# Swaps in a minibinder against a pyridoxamine 5'-phosphate oxidase domain protein

The target was a bacterial pyridoxamine 5'-phosphate oxidase N-terminal domain-containing protein.

Target sequence: MVSISAPVQTLLGTDAVAHCWTMNKNGTPQVSVVWVIAQGDEILFGTDAHSQKALNLRRDPKVVLSIKDTERNERGYQRHLVIRGTARIEVGPDPALMDQLARKYTGLTHHPLALRDSPTCAVVRVTIDRISGVGPWIDEIDLTESLERVPQLS

Starting binder sequence: SEKKRMLRKLETLMDTLKELEEMAKDDDDDDDNEEEAKQQKEIHKAAMKEMIKQFKRSSPKYQNLLKALDNDDATVSDLEKYIKELK

Modelled complex:
Amino acid sequence: MVSISAPVQTLLGTDAVAHCWTMNKNGTPQVSVVWVIAQGDEILFGTDAHSQKALNLRRDPKVVLSIKDTERNERGYQRHLVIRGTARIEVGPDPALMDQLARKYTGLTHHPLALRDSPTCAVVRVTIDRISGVGPWIDEIDLTESLERVPQLS
Amino acid sequence: SEKKRMLRKLETLMDTLKELEEMAKDDDDDDDNEEEAKQQKEIHKAAMKEMIKQFKRSSPKYQNLLKALDNDDATVSDLEKYIKELK
């Protein structure tokens, strides 16, 4: 729904990890760390299909990804990106995605764990519903253009 | 340089390991959160081991870190100490 702007693409291209927030059955939040990559206008990460975040997202697909910028400004002010989205999960091995993630975060050409090739590997695809956080994520995009990219306000 | 790039990546992975340790070491007995943090720590440790193997095989400092990464009882503080010795 929301397109990924150039400043957001730049941050997602770094090795900054994402904090992934999902909803437990009892209504409390769960937070975990994931490696993320942008693909088109979606954000992808891999996990185990039996992980708590995967179980949570099957029940309630609402997800929040928070990513700190790798840089601070002159005053020590930390920029950060917040993505509110909707998750879809595809179970099955995805060595190409897992290798892309490993290269991005570590420089390795292959993901180092068996999850890469495992039938329990799961790819989570996040469609972006809203972008927020302190940084040039919206302000560096023409506000008129950003409003045109978010066709409904809820 | 190649060494500087590898050290930067190791430090980034180490920062994440420290964060995962804090997330998992909470006083509660929530097994699900602890287990998920352990899985993510395993990914990071495996990446660090492979990066060291690809970079250097003979230096004692790198071998000490590699041994610590293979030690299930080594703490995140132990690993951080070995990484600082590489600088």

All structures and outcomes here are a model's predictions, not measurements, and real binding may differ.

Round 1. We began in the binder's second helix with E to D at position 36, Q to I at 40 and A to I at 47, and the modelled interface deteriorated sharply. E36 had formed a salt bridge with the target's K53 and hydrogen bonds to Q30, S32 and the backbone of Q52 and K53. Binder Q40 had rested on target V33, and A47 on T106. The variant could not be placed reliably. A shorter aspartate may fall short of those polar partners, but no swap was tested alone.

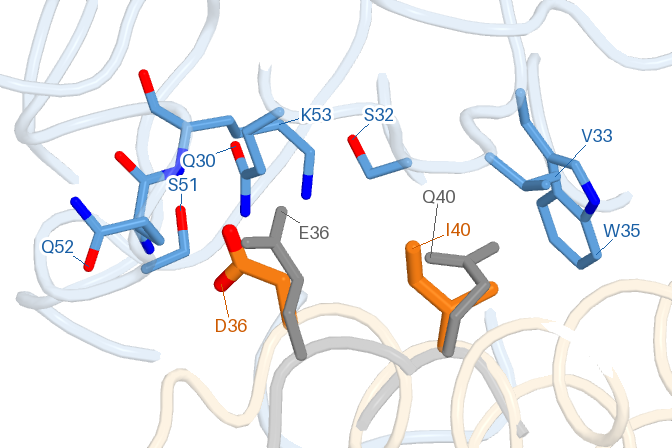
E to D at 36 and Q to I at 40, overlaid on the earlier pose near Q30, V33 and K53, with old side chains gray, new ones orange and target residues blue. Throughout, dashed lines are the polar contacts of just the one model drawn; a bond that most other predictions lack is treated as absent in the text.

Round 2. With L to N at position 20 and E to D at 42, the modelled interface deteriorated badly. L20, in the first helix, had packed against V33 on a target strand, while E42 only grazed the target's L113. No dependable pose emerged. Putting a polar amide against a hydrophobic valine is the likelier cause.

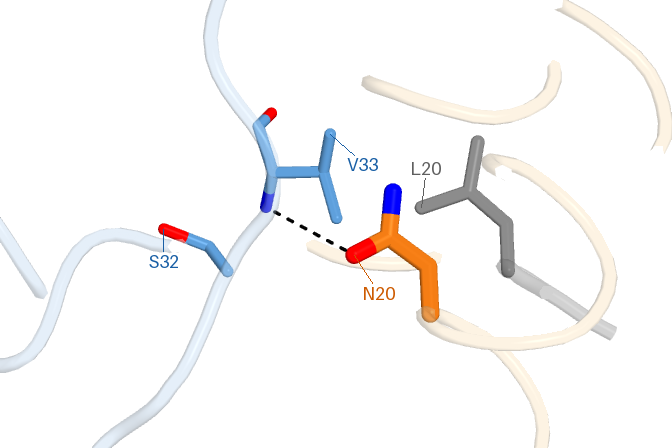
L to N at 20, beside target S32 and V33.

Round 3. Next came N to S at position 33 and E to Y at 50, and a large deterioration of the modelled interface. In the second helix, N33 had brushed the target's Q30, and E50 had lain against L108 in a target loop. The variant's placement was uncertain, so we can only suspect that a rigid ring fitted less well than a flexible glutamate.

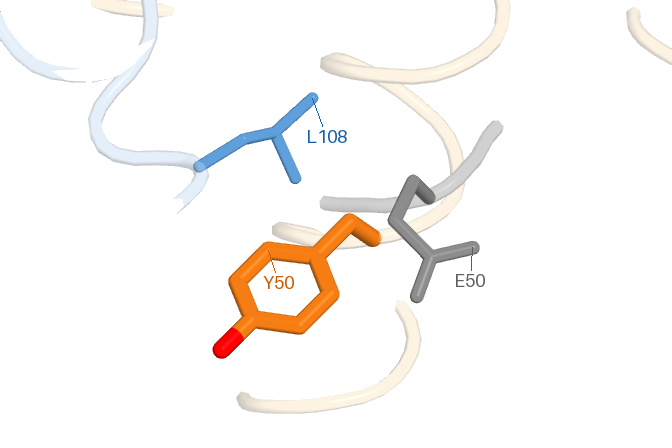
E to Y at 50, beside target L108.

Round 4. This round combined D to K at position 32, Q to Y at 40 and E to K at 42, and the modelled interface deteriorated. Y40 moved from the target's V33 onto V34 and W35. K32 only skimmed Q52, where aspartate had packed, and K42 found no stable partner. Binder T16 gained target V17, but E36 lost its hydrogen bond to Q30, L13 left T106 and A46 left P112. The tyrosine's new packing may have shifted the binder.

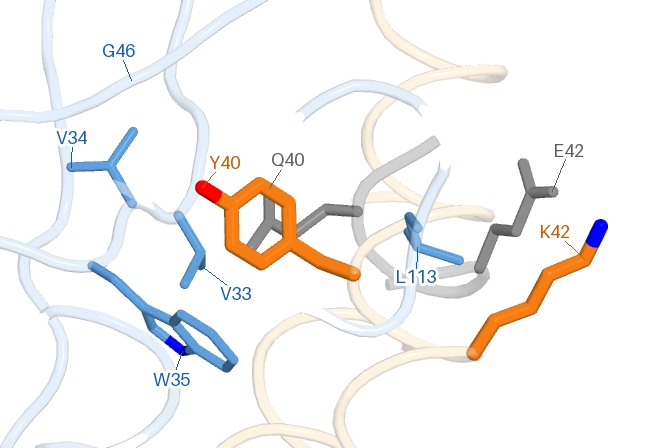
Q to Y at 40 and E to K at 42, with target V33, V34, W35 and L113.

Round 5. The swaps were D to E at position 32 and E to F at 36. The modelled interface deteriorated severely. With no reliable pose, neither D32's packing on target Q52 nor E36's polar network had a visible replacement. Phenylalanine has no charge or hydrogen-bonding group on its side chain, which makes it the stronger suspect.

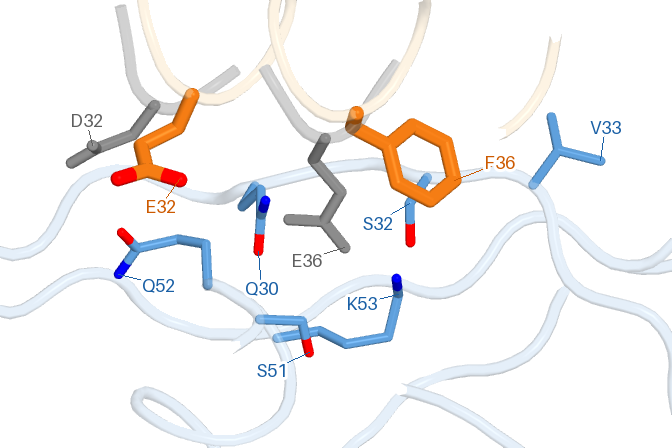
E to F at 36 and D to E at 32, near target Q30, Q52 and K53.

Round 6. We then had I to D at position 43 and A to I at 46, and the modelled interface improved greatly. Both sit in the second helix, facing a target loop. D43 kept isoleucine's contact with L113 but gave up W35, while I46 packed on P112 and L113 as alanine had, presumably covering more of their hydrophobic surface.

Elsewhere, binder Q40 gained a hydrogen bond to the backbone of V33, T16 reached V33 and E50 reached P112. Packing was lost between binder L13 and target T106, E19 and H19, and E36 and S32. The binder seems to have resettled, though the credit cannot be divided. This design replaced the start as the incumbent.

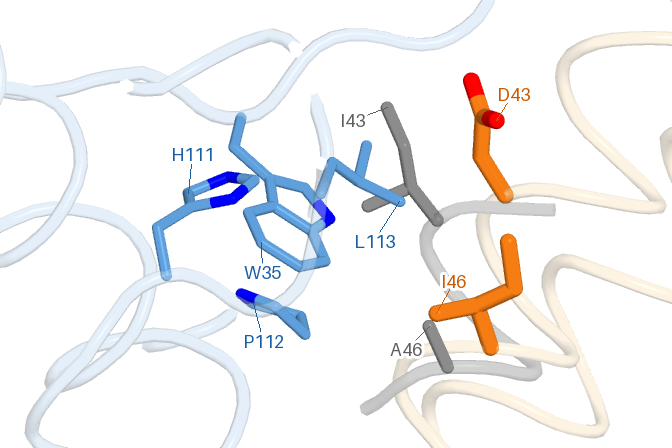
I to D at 43 and A to I at 46, with target W35, P112 and L113.

Round 7. After D to S at position 32, A to W at 47 and E to L at 50, the modelled interface deteriorated relative to the new incumbent. S32 added a hydrogen bond to target Q52, and L50 kept the packing on L108 and P112. W47 pressed on W35, T106, P112 and L113, a patch alanine had hardly reached. Yet binder M23 lost target V31 and S32, and E36 lost its bond to the K53 backbone. Perhaps the bulky tryptophan levered the far end away.

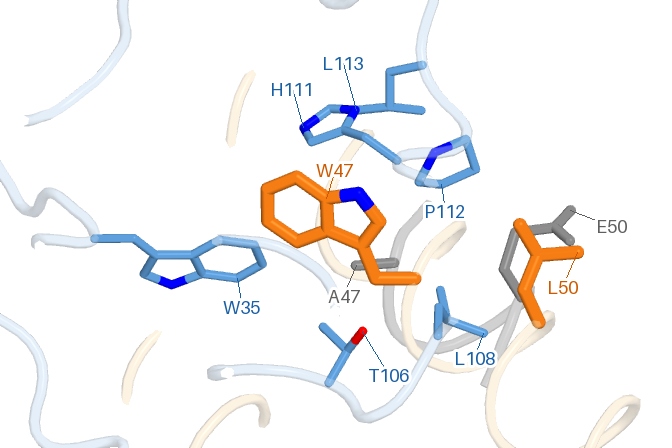
A to W at 47 and E to L at 50, among target W35, T106, L108, P112 and L113.

Round 8. E to Q at position 36 came with I to M at 46 and M to F at 51, and the modelled interface deteriorated steeply. No trustworthy pose remained. Glutamine keeps glutamate's length but cannot form the salt bridge to target K53. The other swaps also reshaped side chains that had packed, I46 on P112 and L113, and M51 on T106 and L108.

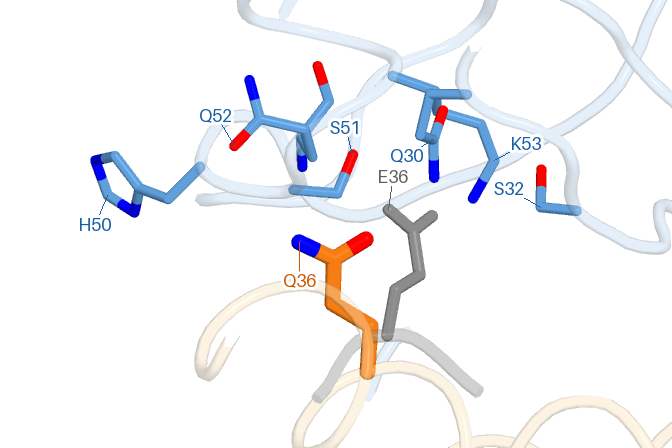
E to Q at 36, near target Q30, Q52 and K53.

Round 9. For E to H at position 36 and Q to M at 40, the deterioration of the modelled interface was large. The binder had no convincing placement. Histidine lacks the negative charge that paired with target K53, and methionine is poorly suited to replace Q40's hydrogen bond to the V33 backbone.

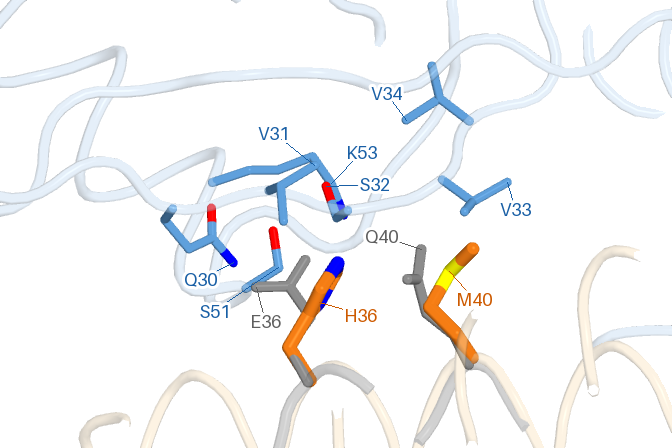
E to H at 36 and Q to M at 40, overlaid on the earlier pose near target Q30, V33 and K53.

Round 10. Further along the second helix came M to F at position 48 and Q to E at 54. The modelled interface deteriorated heavily. Position 48 had no lasting target contact either way, and E54 lay on L108 as glutamine had. Binder E19, E36 and Q40 gained packing, while T16, M23 and E50 lost some. These contacts do not explain so large a drop.

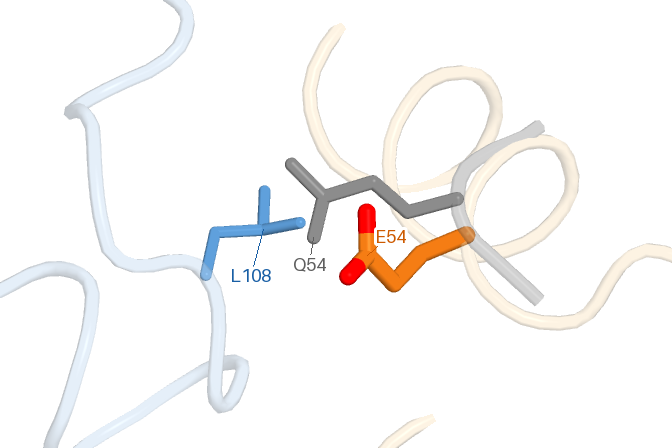
Q to E at 54, beside target L108.

Round 11. With L to M at position 13, L to K at 20 and E to A at 36, the modelled interface deteriorated drastically. L13 had only grazed target Y105 and T106, but the other swaps put a charge where leucine had met V33 and removed the carboxylate facing K53. Either could explain why no clear pose was found.

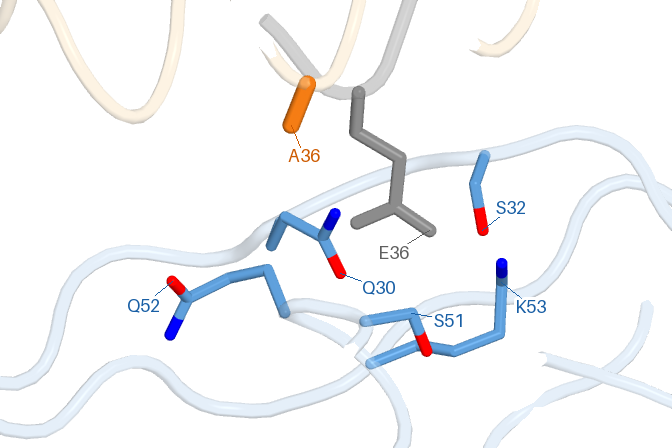
E to A at 36, overlaid on the earlier pose near target Q30, Q52 and K53.

Round 12. K to I at position 9 was paired with E to L at 36, and the modelled interface deteriorated sharply. K9, in the first helix, had formed a salt bridge with the target's D15, hydrogen-bonded to the K104 backbone and packed on T106. Hydrophobic side chains could reproduce neither its charge pairing nor that of E36, which may be why the pose became unreliable.

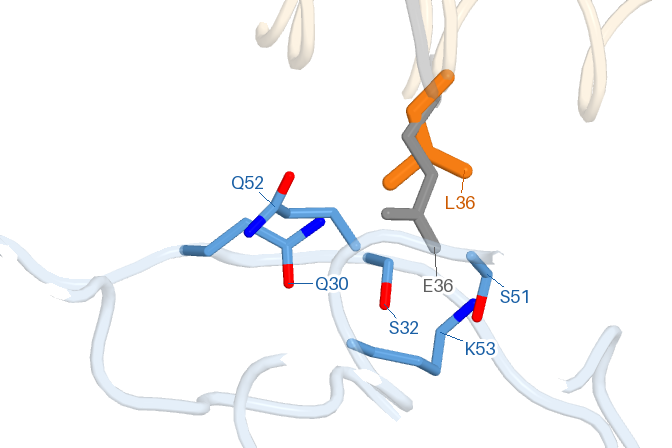
E to L at 36, overlaid on the earlier pose near target Q30, Q52 and K53.

Round 13. Here we had Q to M at position 40, E to F at 50 and M to V at 51. The modelled interface deteriorated by a wide margin, leaving no credible pose. E50 had packed on target L108 and P112, and M51 on T106 and L108. A ring may crowd that loop and valine may be too short, though Q40's hydrogen bond to V33 was also at stake.

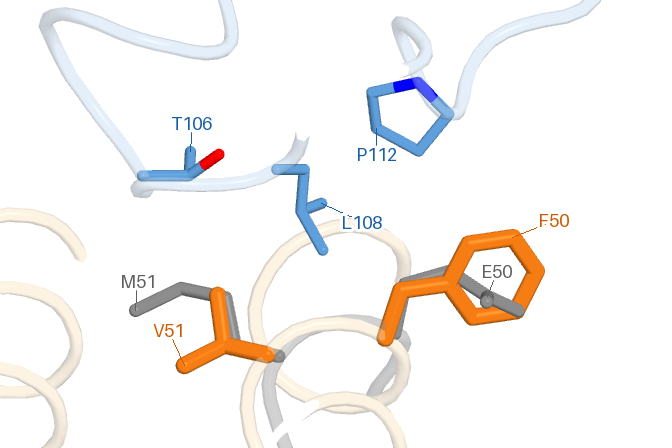
E to F at 50 and M to V at 51, overlaid on the earlier pose near target T106, L108 and P112.

Round 14. The swaps were T to K at position 12, Q to D at 40 and A to I at 47, and the modelled interface improved. Where threonine had hardly reached the target's D15, K12 packed against it and formed a salt bridge. I47 settled on W35, P112 and L113, plausibly filling that hydrophobic patch without tryptophan's bulk. Binder K9 gained target Y105, and M23 lost S32.

D40 made no steady contact, so the hydrogen bond to V33 was dispensable here. I47 had also appeared in round 1, suggesting that its companions or the earlier background caused that decline. All three swaps were carried forward in the new incumbent.

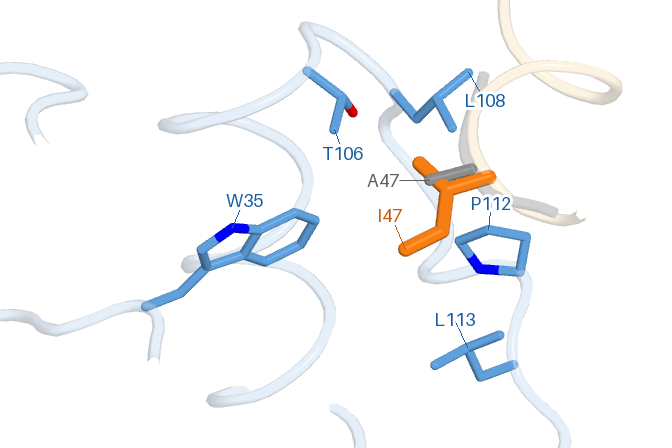
A to I at 47, among target W35, T106, P112 and L113.

Round 15. E to Q at position 19, D to M at 29 and D to E at 43 left the modelled interface essentially unchanged. Q19 kept the hydrogen bond to target H19, which suggests that no charge was needed there. E43 still lay on L113, and M29, in a binder loop, only brushed target P29. The incumbent stayed.

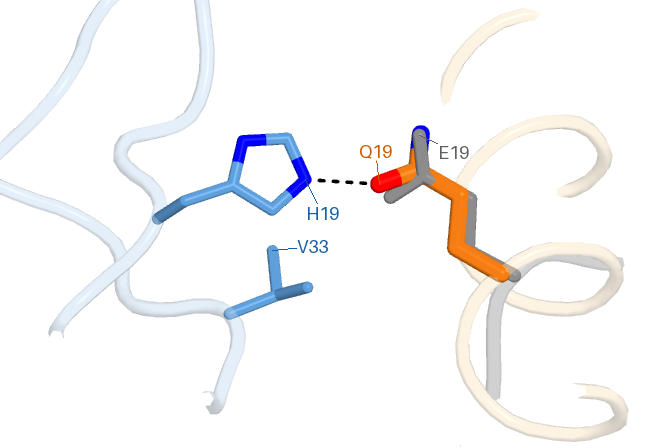
E to Q at 19, with target H19 and V33.

Round 16. Following K to N at position 12, I to E at 47 and M to V at 51, the modelled interface deteriorated greatly. The swaps removed a charge facing target D15, put an acid where isoleucine had met W35, P112 and L113, and shortened the side chain on T106 and L108. Any of them could have contributed to the uncertain pose.

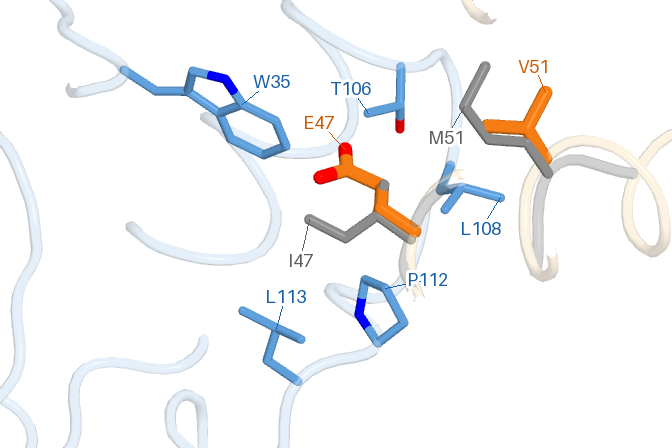
I to E at 47 and M to V at 51, overlaid on the earlier pose near target W35, T106, L108 and L113.

Round 17. K to E at position 9, L to M at 20 and E to Q at 36 brought a severe deterioration of the modelled interface. No reliable placement was found. E9 would probably repel target D15, which lysine had attracted, and Q36 could not pair its charge with K53. L20 by now only grazed V33, making that swap a weaker suspect.

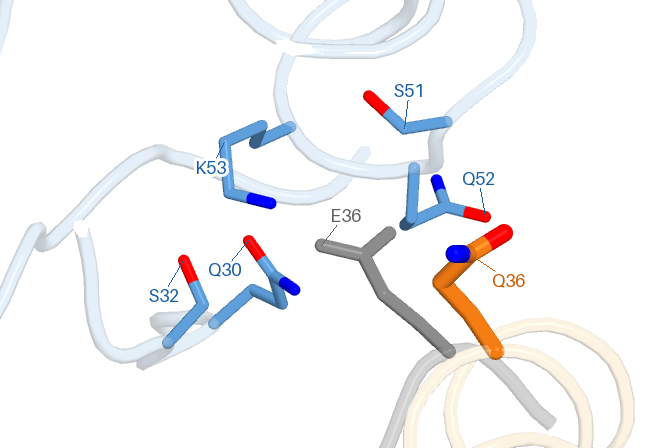
E to Q at 36, overlaid on the earlier pose near target Q30, S32, Q52 and K53.

The best design was the incumbent from round 14, carrying K12, D40, D43, I46 and I47. Its modelled interface was confidently placed and greatly improved over the start.

Final binder sequence: SEKKRMLRKLEKLMDTLKELEEMAKDDDDDDDNEEEAKQDKEDHKIIMKEMIKQFKRSSPKYQNLLKALDNDDATVSDLEKYIKELK

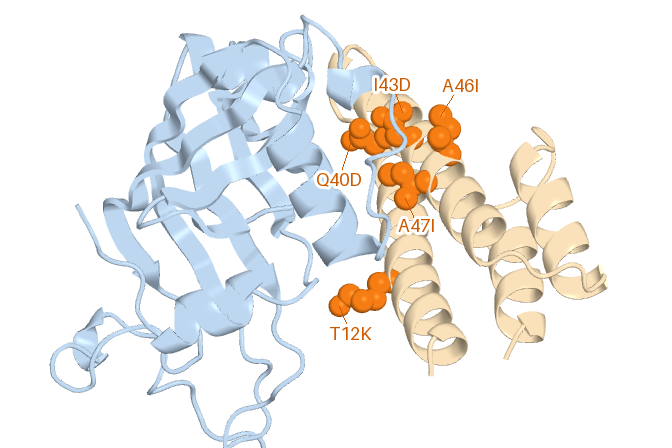
The final complex, with the target pale blue, the binder pale orange and side chains that differ from the start as orange spheres.

What does this target want? The predictions favor positive charge facing its D15, supplied by binder R8, K9 and K12, and a glutamate at position 36 to meet its Q30, Q52 and K53. Every variant that replaced E36 lost its reliable pose, although each carried other swaps too.

They also favor medium-sized hydrophobic side chains, here I46 and I47, against the target's W35, P112 and L113, with flexible E50, M51 and Q54 along L108. Binder T16 and M23 cover the strand at V33 and V31, and either glutamate or glutamine at 19 can hydrogen-bond to H19. Position 43 accepted either acid, and position 40 needed no steady contact.

With the caution that swaps always came in groups, the predictions argue against removing the charges at 9 and 36, polar residues at 20, tryptophan or glutamate at 47, aromatic rings at 50 and replacing M51. New local contacts did not help when established ones elsewhere gave way.